A binder at this site on a Lactobacillaceae prophage protein has to deal with mixed chemistry. The surface is built from strands and helices, with aliphatic and aromatic side chains set among glutamines, basic residues and acids. The binder is an antibody Fv. All structures here are computed, as is every verdict on whether a substitution helps, hurts or leaves binding alone; nothing is measured.

Target sequence: MLKKTKSTSLTGESQINGTTVVRMTASLSTEGGSDYVNQSVTNVALYNANKREVRKDIAAFQDYVFEQQDAIDAEVEADAKADTADGTHTDDAGK

Starting Fv: VH: QVQLVQSGAEVKKPGSSVKVSCKASGYTFSRDIIHWVRQAPGQGLEWMGEISAYFRRTDYNQRFKGRVTITADESTSTAYMELSSLRSEDTAVYYCARGPPLFGHVLDIWGQGTLVTVSS VL: DIVMTQTPLSLSVTPGQPASISCRSSQSVLQSNGFIQLHWYLQKPGQSPQLLIYEESLRASGVPDRFSGSGSGTDFTLKISRVEAEDVGVYYCMQSTQYPWTFGQGTKLEIK

Predicted complex (target, then binder):
């Protein structure tokens, strides 16, 4: 039996006038339970001067992570349906 | 409307256990971190621990030495805190509070509190 | 554990006058990622705590601008530019830089 796994790496940057101020990363997996998120300030002066705007970008990245997790969950569910016995035995399961 | 609604007051004997519930509404429960904080009468606030359903992880204040267990039931959007081997000094108001998902380290929504009284 | 020490433990303020509350941590509350995890809560009489200031200086939603936070390293201050009657209660600082999360002892603010 083929066991399949997939992982997605996400990056985001909050920028002020083109300068990155906070960098964010997330790692998502079809296996669940091993997800990681990190954030770091890369420009202290610009962060301190623009905290509220940068916090909005951080919140938007959080929404993006959840959107991507939902997409991964939907893909896992679709693969499970395609593998069932009442599914097609050929390549027409994609619909 | 984001809310955390806790179970009612309880009176317990020393040596027993108490399990306090915290029901979330108005948002996606599985993405938040739920914390428990207690306050003895006339005293300050003491962080007890947290649960993240998303990261499948709990963290506890070691002052409770394994007497605290925090769980969550996503199907009912309810977190639970169980404190065992109760002592009179465990008499306190017990609060649940929400931390924002992923990157938040702050307690922005609090439950109404549950008074637990431990008396012989 | 990071010990959070508040001063004063109690203050009495005439309405309209400023108030200032100090919070000192036994270690830096600046995370290695550059975020300051120092927060302020107000517990009004008979109520649950409510968030006032997060990350040192950001006001929570609905908090009036007469409240401000400042500080760095291990020394932090909450200021109220003009105290009003509804500001009565106990103020707590909290750090969430490392487990366990810890609160200051609280500062009781009274009118008079």
């Amino acid at each position: 039996m083929l066991k399949k796994t997939k992982s997605t790496s996400l990056t985001g940057e909050s920028q002020i006038n083109g300068t990155t101020v906070v960098r964010m990363t997330a790692s998502l997996s079809t296996e669940g339970g091993s997800d990681y998120v990190n954030q770091s300030v890369t420009n202290v002066a610009l962060y301190n001067a623009n905290k509220r705007e940068v916090r909005k970008d951080i919140a938007a990245f959080q929404d993006y992570v959840f959107e991507q997790q939902d997409a991964i969950d939907a893909e896992v569910e679709a693969d499970a349906k395609a593998d069932t016995a009442d599914g097609t035995h050929t390549d027409d399961a994609g619909k | 409307q984001v809310q955390l609604v806790q179970s009612g007051a309880e009176v317990k004997k020393p040596g027993s256990s108490v399990k306090v519930s915290c029901k979330a509404s108005g948002y996606t429960f599985s993405r938040d971190i739920i914390h428990w904080v207690r306050q003895a009468p006339g005293q300050g606030l003491e962080w007890m621990g947290e649960i993240s359903a998303y990261f499948r992880r709990t963290d506890y204040n070691q002052r409770f030495k394994g007497r605290v267990t925090i769980t969550a039931d996503e199907s009912t959007s309810t977190a639970y805190m169980e404190l065992s081997s109760l002592r009179s000094e465990d008499t306190a108001v017990y609060y649940c509070a929400r931390g924002p998902p992923l990157f938040g380290h702050v307690l922005d929504i609090w439950g109404q509190g549950t008074l637990v009284t431990v008396s012989s | 554990d990071i010990v959070m020490t508040q001063t004063p433990l109690s203050l009495s303020v005439t309405p309209g006058q400023p108030a200032s509350i100090s919070c000192r941590s036994s270690q830096s509350v600046l995370q290695s990622n550059g975020f300051i995890q120092l927060h302020w809560y107000l517990q009004k009489p008979g109520q649950s705590p409510q968030l006032l200031i997060y990350e040192e200086s950001l006001r929570a939603s609905g908090v009036p601008d007469r409240f401000s936070g400042s500080g760095s390293g291990t020394d932090f201050t909450l200021k109220i530019s003009r105290v009003e009657a509804e500001d009565v209660g106990v103020y707590y600082c909290m750090q969430s830089t490392q487990y366990p999360w810890t609160f200051g002892q609280g500062t009781k603010l009274e009118i008079k």

Heavy-chain and light-chain residues carry the prefixes H: and L:, and residues without a prefix belong to the target. Numbering runs sequentially along each chain and follows no antibody scheme.

In the starting model, H:Leu102 and H:Phe103 of CDR-H3 lie between the strand carrying Val37 and the helix carrying Gln62. Farther along that helix, H:Tyr54 rests against Phe66 and H:Arg31 pairs with Asp70. CDR-L1 meets the strand from Gln39 to Val41, while CDR-L2 faces the basic Lys51, Arg52 and Arg55. This design is the current lead at the outset, and each variant is built on and compared with the current lead.

Isoleucine in place of H:Leu102 leaves predicted binding about unchanged. The beta-branched side chain keeps Val37 and Gln62 but trades Val65 and Phe66 for Gln39 and Ile58, while neighbouring H:Phe103 loses its packing against the strand. The gains and losses appear to balance, and leucine stays.

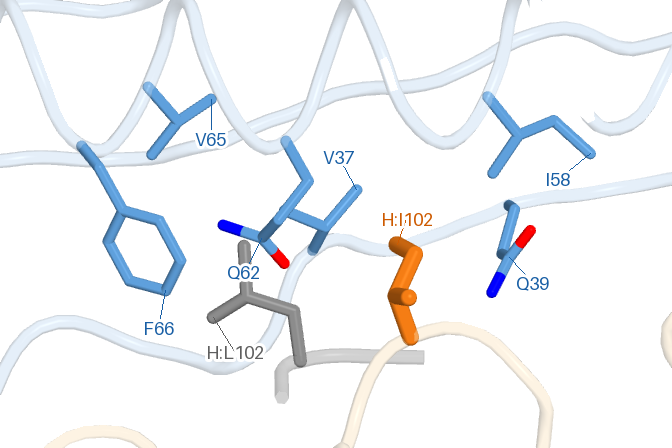
Isoleucine (orange) in place of H:Leu102 (gray), with target residues Val37, Gln39, Ile58, Gln62, Val65 and Phe66 in blue. Here and below, any dashes link polar atoms that lie close in one sampled model; only those that persist from model to model count as bonds in the text.

With serine in place of H:Phe103 and glutamate in place of L:Leu58 in CDR-L2, the modelled interaction gets weaker. The phenyl ring spans Val37, Asn38, Gln39, Ile58, Phe61 and Gln62, whereas serine only grazes Gln62. The glutamate keeps contact with Lys51 and adds a salt bridge to Arg55, which probably cannot repay so much lost packing. Neither substitution is kept.

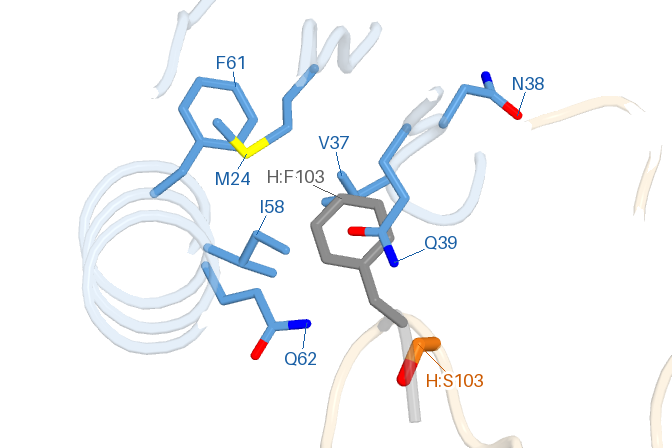
Serine in place of H:Phe103, shown with Val37, Gln39, Ile58, Phe61 and Gln62.

Arginine in place of H:Pro101, in CDR-H3, makes no appreciable difference to predicted binding. Proline leans on Phe66; arginine instead lies along Gln62 and forms a salt bridge with Asp63. A nonpolar contact seems to be exchanged for an ionic one of similar worth, and the current lead stands.

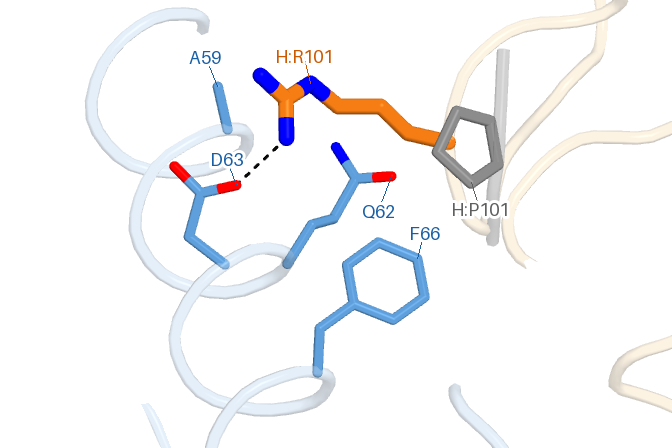
Arginine in place of H:Pro101, near Ala59, Gln62, Asp63 and Phe66.

Phenylalanine in place of H:Tyr54, in CDR-H2, improves predicted binding. Removing the hydroxyl ends a hydrogen bond to Asp35, but the ring still rests on Phe66 and Gln69. Elsewhere, H:Leu102 gains a backbone hydrogen bond to Gln62, and L:Leu58 reaches Arg52. A hydroxyl must shed water to enter an interface, and this one may have cost more than its bond returned. This variant becomes the current lead.

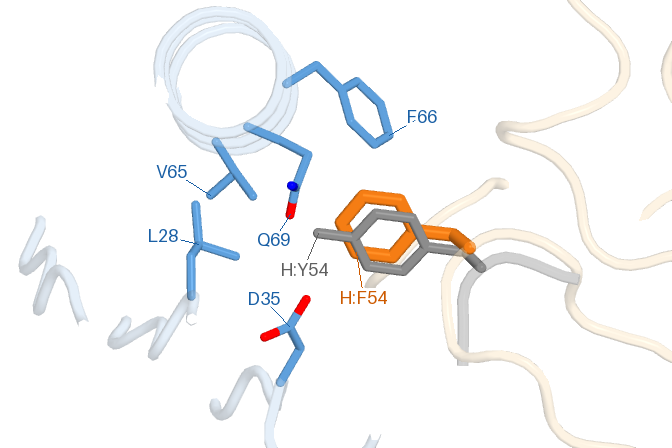
Phenylalanine in place of H:Tyr54, with Asp35, Val65, Phe66 and Gln69.

Leucine in place of H:Phe54, together with isoleucine in place of H:Phe103, reduces predicted binding. Leucine still touches Phe66 and makes a backbone hydrogen bond to Gln69. Isoleucine sits against Arg55 and Ile58, giving up the strand, Phe61 and Gln62, and H:Leu102 comes away from Val65 and Phe66. Hydrophobic character alone seems insufficient to replace these rings, although their separate shares are unknown. Both phenylalanines remain.

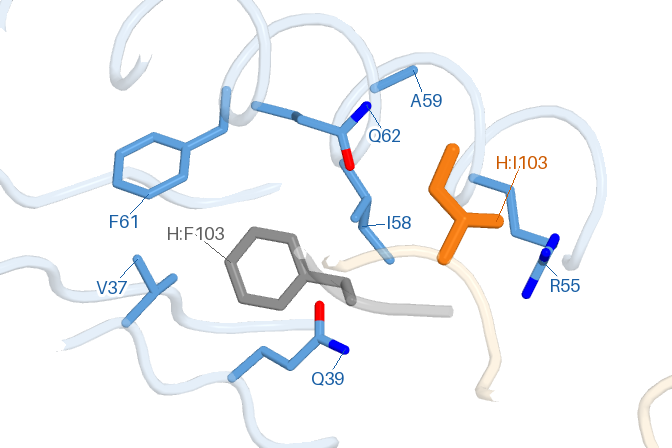
Isoleucine in place of H:Phe103, among Val37, Gln39, Arg55, Ile58, Phe61 and Gln62.

With phenylalanine in place of H:Gly104 and glutamate in place of H:Val106, both in CDR-H3, the modelled interaction gets stronger. Neither original residue has a lasting contact with the target. The new ring covers Arg55, Ile58, Ala59 and Gln62 on the helix, and the carboxylate forms a salt bridge with Arg55. H:Phe103 also reaches Met24, and framework residue L:Tyr54 meets Arg55, although L:Glu55 and L:Leu58 stop packing against it. Added burial and charge pairing could both contribute, and the two substitutions go forward together in the current lead.

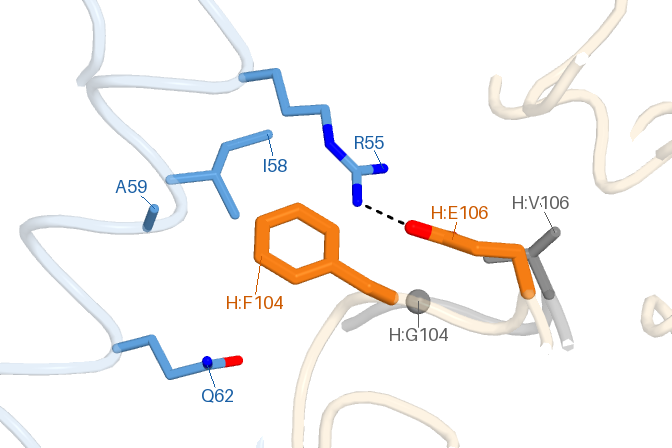
Phenylalanine in place of H:Gly104 and glutamate in place of H:Val106, beside Arg55, Ile58, Ala59 and Gln62.

Phenylalanine in place of L:Trp101, in CDR-L3, weakens the modelled interaction. Neither residue holds a contact with the target, so direct interactions do not explain the result. H:Leu102 loses Val65, and H:Phe103 loses Met24 and the backbone hydrogen bond it makes to Gln39 in the current lead. The tryptophan may help support CDR-H3, and it is retained.

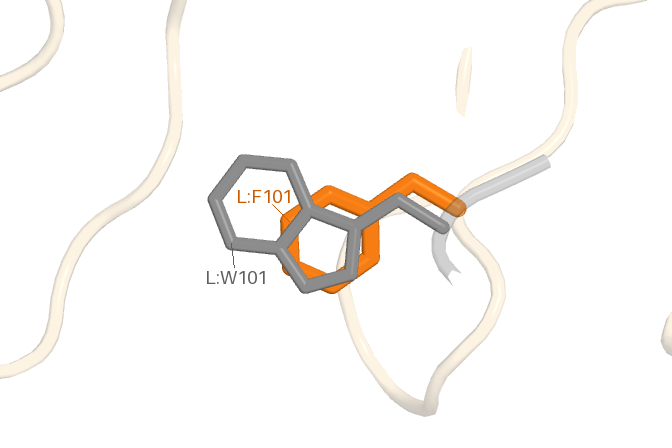
Phenylalanine in place of L:Trp101, with no target residue near enough to draw.

A variant with proline in place of H:Phe103 and aspartate in place of H:Glu106 shows reduced predicted binding. The shorter acid preserves the salt bridge to Arg55. Proline, however, touches only Gln39, and H:Leu102 parts from Val37, Gln62 and Val65. The missing ring and constrained backbone are the likelier cause, though aspartate is not tested alone. Both substitutions are dropped.

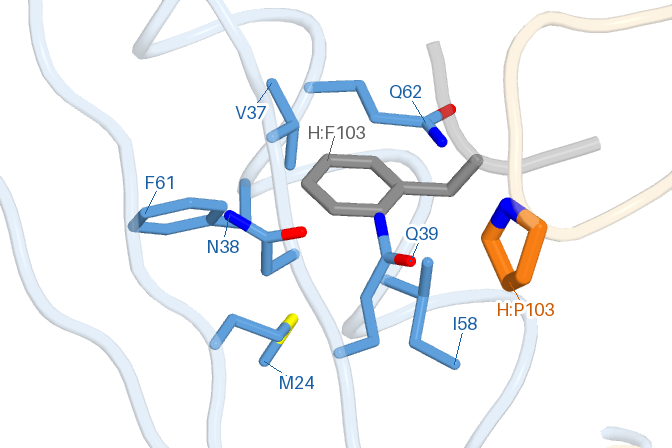
Proline in place of H:Phe103, shown with Met24, Val37, Gln39, Ile58 and Phe61.

Aspartate in place of H:Phe103 reduces predicted binding. Where the ring fills the space between Met24, Val37, Ile58 and Phe61, the acid makes only glancing contact with Val37, Gln39 and Gln62. This single substitution isolates the position, and suggests that a short, strongly hydrated side chain is a poor match for these largely nonpolar surroundings. The current lead stays.

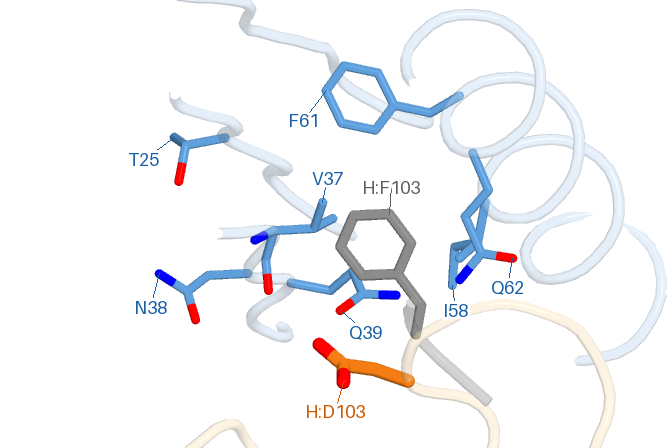
Aspartate in place of H:Phe103, near Val37, Asn38, Gln39, Ile58, Phe61 and Gln62.

With lysine in place of H:Arg57 in CDR-H2 and glycine in place of H:Phe103, the modelled interaction is weaker. Neither basic residue engages the target steadily. Glycine keeps the backbone hydrogen bond to Gln39 but none of the ring's packing; H:Leu102 also loses Val65 and Phe66, and H:Phe104 loses Ala59. The contacts point toward the glycine as the cause, and the pair is set aside.

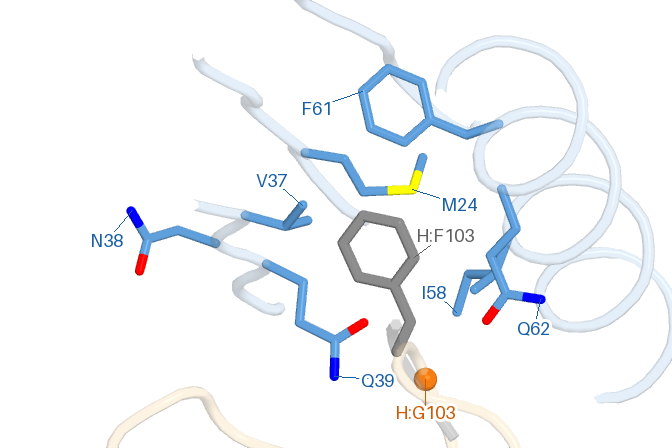
Glycine in place of H:Phe103, with Met24, Val37, Gln39, Ile58 and Phe61.

Histidine in place of H:Arg31 in CDR-H1, combined with isoleucine in place of H:Leu102, leaves predicted binding essentially level. Histidine stays against Phe66 and replaces the salt bridge to Asp70 with a hydrogen bond. In this background isoleucine keeps the same partners as leucine: Val37, Gln62, Val65 and Phe66. Each appears to do much the same job as the residue it replaces, and the current lead is unaltered.

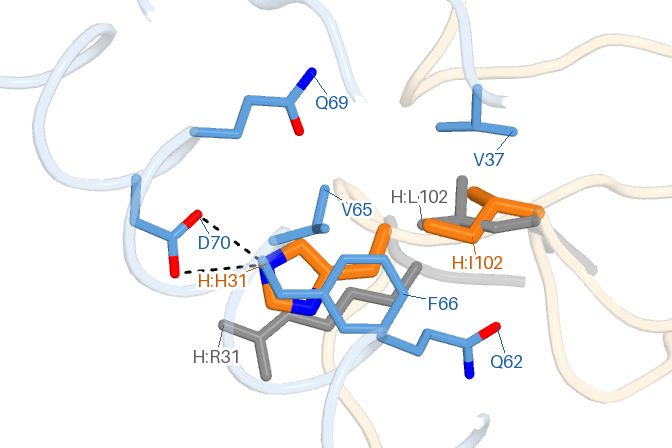
Isoleucine in place of H:Leu102 and histidine in place of H:Arg31, alongside Val37, Gln62, Val65, Phe66 and Asp70.

Leucine in place of H:Pro101 and aspartate in place of L:Ser57, in CDR-L2, together reduce predicted binding. Aspartate turns a hydrogen bond with Lys51 into a salt bridge, while leucine keeps Phe66 but loses Gln62. H:Leu102 slips off Val65 and Phe66, and H:Phe103 loses its backbone bond to Gln39. The loop may accommodate leucine poorly, but arginine was tolerated here earlier, so proline is not clearly essential, and the aspartate could share the blame. Neither is adopted.

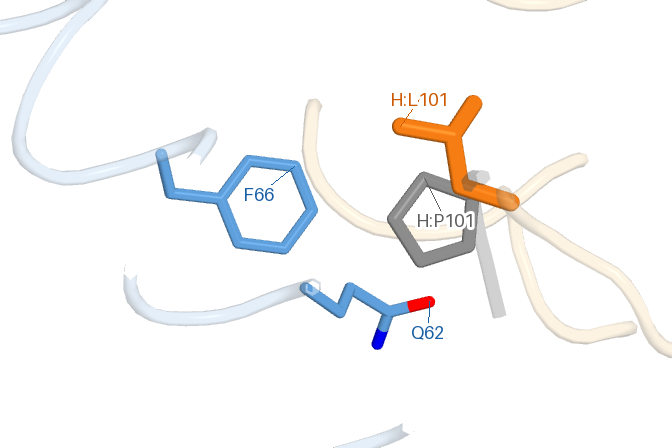
Leucine in place of H:Pro101, beside Gln62 and Phe66.

With glutamate in place of H:Phe104, the modelled interaction gets weaker. The acid forms a salt bridge with Arg55 but leaves Ile58, Ala59 and Gln62, which the ring covered. Arg55 already has H:Glu106 and L:Glu55 as partners, so another carboxylate probably offers less than the lost packing. Phenylalanine is kept.

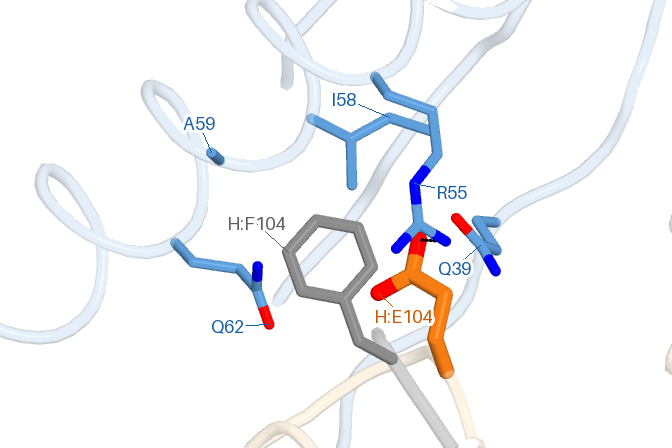
Glutamate in place of H:Phe104, near Arg55, Ile58, Ala59 and Gln62.

Glutamate in place of H:Leu102, paired with aspartate in place of L:Arg59 in CDR-L2, reduces predicted binding. Glutamate retains Val37 but loses Gln62, Val65 and Phe66, and H:Phe104 also loses Gln62. The light-chain position goes from a faint contact with Arg52 to a backbone hydrogen bond. Placing a charge on the nonpolar patch is the more plausible penalty, and the variant is not carried forward.

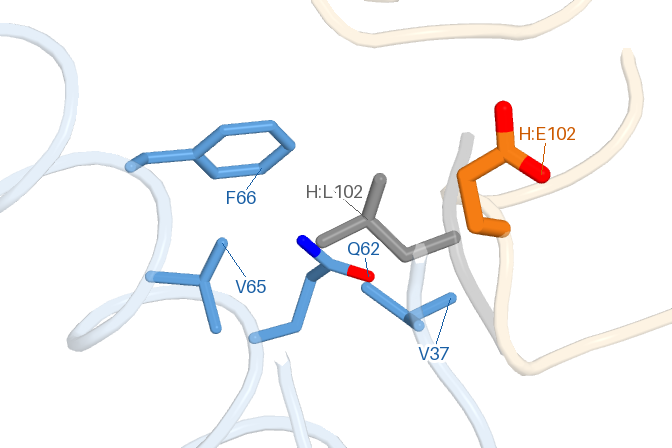
Glutamate in place of H:Leu102, with Val37, Gln62, Val65 and Phe66.

Tryptophan in place of H:Phe103 and tyrosine in place of H:Phe104 give a weaker modelled interaction. The indole keeps much of the phenyl ring's footprint but misses Met24, Asn38 and the backbone bond to Gln39. Tyrosine gains a hydrogen bond to the backbone of Arg55 and loses Ala59. Exact shape seems to matter even among aromatics, though either substitution could be responsible. The current lead keeps both phenylalanines.

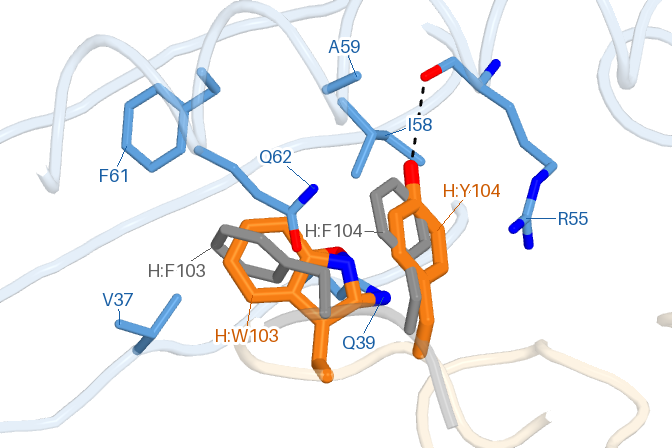
Tryptophan in place of H:Phe103 and tyrosine in place of H:Phe104, among Val37, Gln39, Arg55, Ile58, Ala59 and Phe61.

With histidine in place of H:Phe55 in CDR-H2 and serine in place of L:Phe35 in CDR-L1, predicted binding is reduced. The heavy-chain position only brushes the target either way. L:Phe35, in contrast, contacts Val22, Gln39, Ser40, Val41, Tyr47 and Ile58, of which serine retains only Tyr47. CDR-H3 sheds some contacts too. Loss of the light-chain ring probably dominates, and neither substitution is retained.

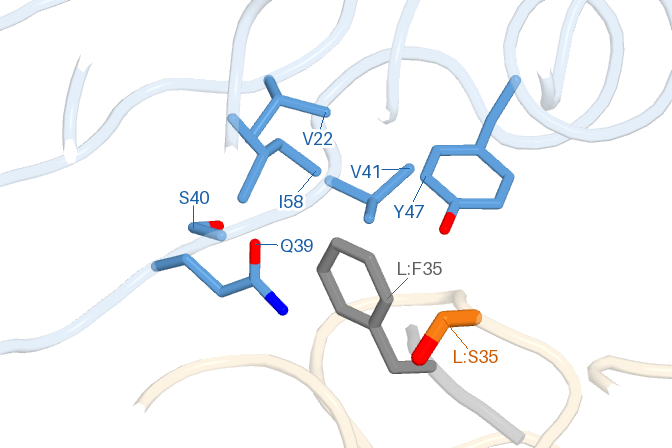
Serine in place of L:Phe35, shown with Val22, Gln39, Ser40, Val41, Tyr47 and Ile58.

Glycine in place of H:Phe103, this time alone, weakens the modelled interaction. The backbone bond to Gln39 survives, but the side-chain packing disappears. H:Leu102 picks up Phe61 at the expense of Val65 and Phe66, and H:Phe104 reaches Tyr47, apparently without making up the deficit. Removing this ring is therefore enough to lower predicted binding without any change at H:Arg57. The current lead stands.

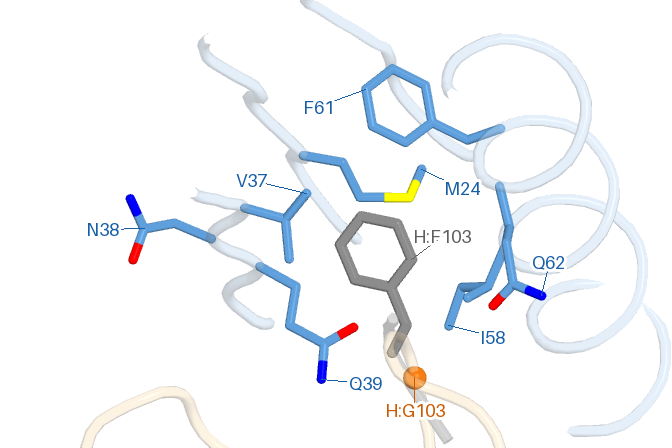
Glycine in place of H:Phe103, amid Met24, Val37, Asn38, Gln39, Ile58, Phe61 and Gln62.

The best design overall carries phenylalanine in place of H:Tyr54, phenylalanine in place of H:Gly104 and glutamate in place of H:Val106. Its predicted binding is greatly improved over the start, and its interface is modelled with confidence.

Final Fv: VH: QVQLVQSGAEVKKPGSSVKVSCKASGYTFSRDIIHWVRQAPGQGLEWMGEISAFFRRTDYNQRFKGRVTITADESTSTAYMELSSLRSEDTAVYYCARGPPLFFHELDIWGQGTLVTVSS VL: DIVMTQTPLSLSVTPGQPASISCRSSQSVLQSNGFIQLHWYLQKPGQSPQLLIYEESLRASGVPDRFSGSGSGTDFTLKISRVEAEDVGVYYCMQSTQYPWTFGQGTKLEIK

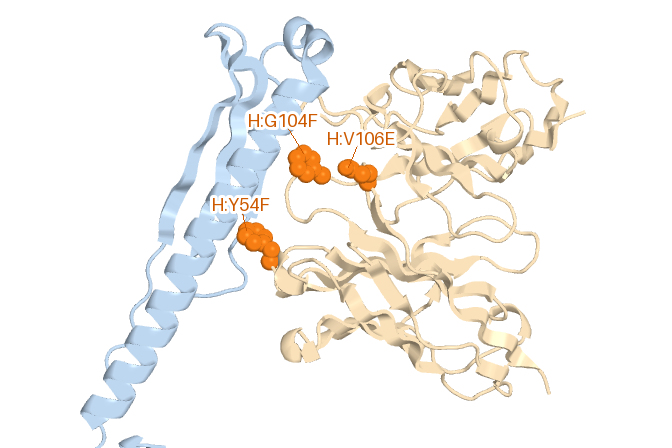
The whole final complex, with the target in pale blue, the binder in pale orange and the side chains that differ from the start as orange spheres.

The predictions favor a hydrophobic CDR-H3 tip that bridges the target's strands and helix. Its centre is H:Phe103, against Met24, Val37, Ile58 and Phe61; every variant that replaces it fares worse, including one with tryptophan. Beside it, the models prefer leucine or isoleucine at H:102 and phenylalanine at H:104. Phenyl rings also suit the flanks, at H:54 against Phe66 and, on the evidence of a paired substitution, at L:35 against Val41 and Tyr47. L:Trp101 is worth preserving despite its lack of direct contact.

Around this core, the favored design pairs H:Glu106 and L:Glu55 with Arg55, L:Glu56 with Lys51, and H:Arg31 with Asp70, where histidine also seems acceptable. The predictions argue against small or acidic residues at H:102 to H:104, and against giving up aromatic packing for an extra salt bridge.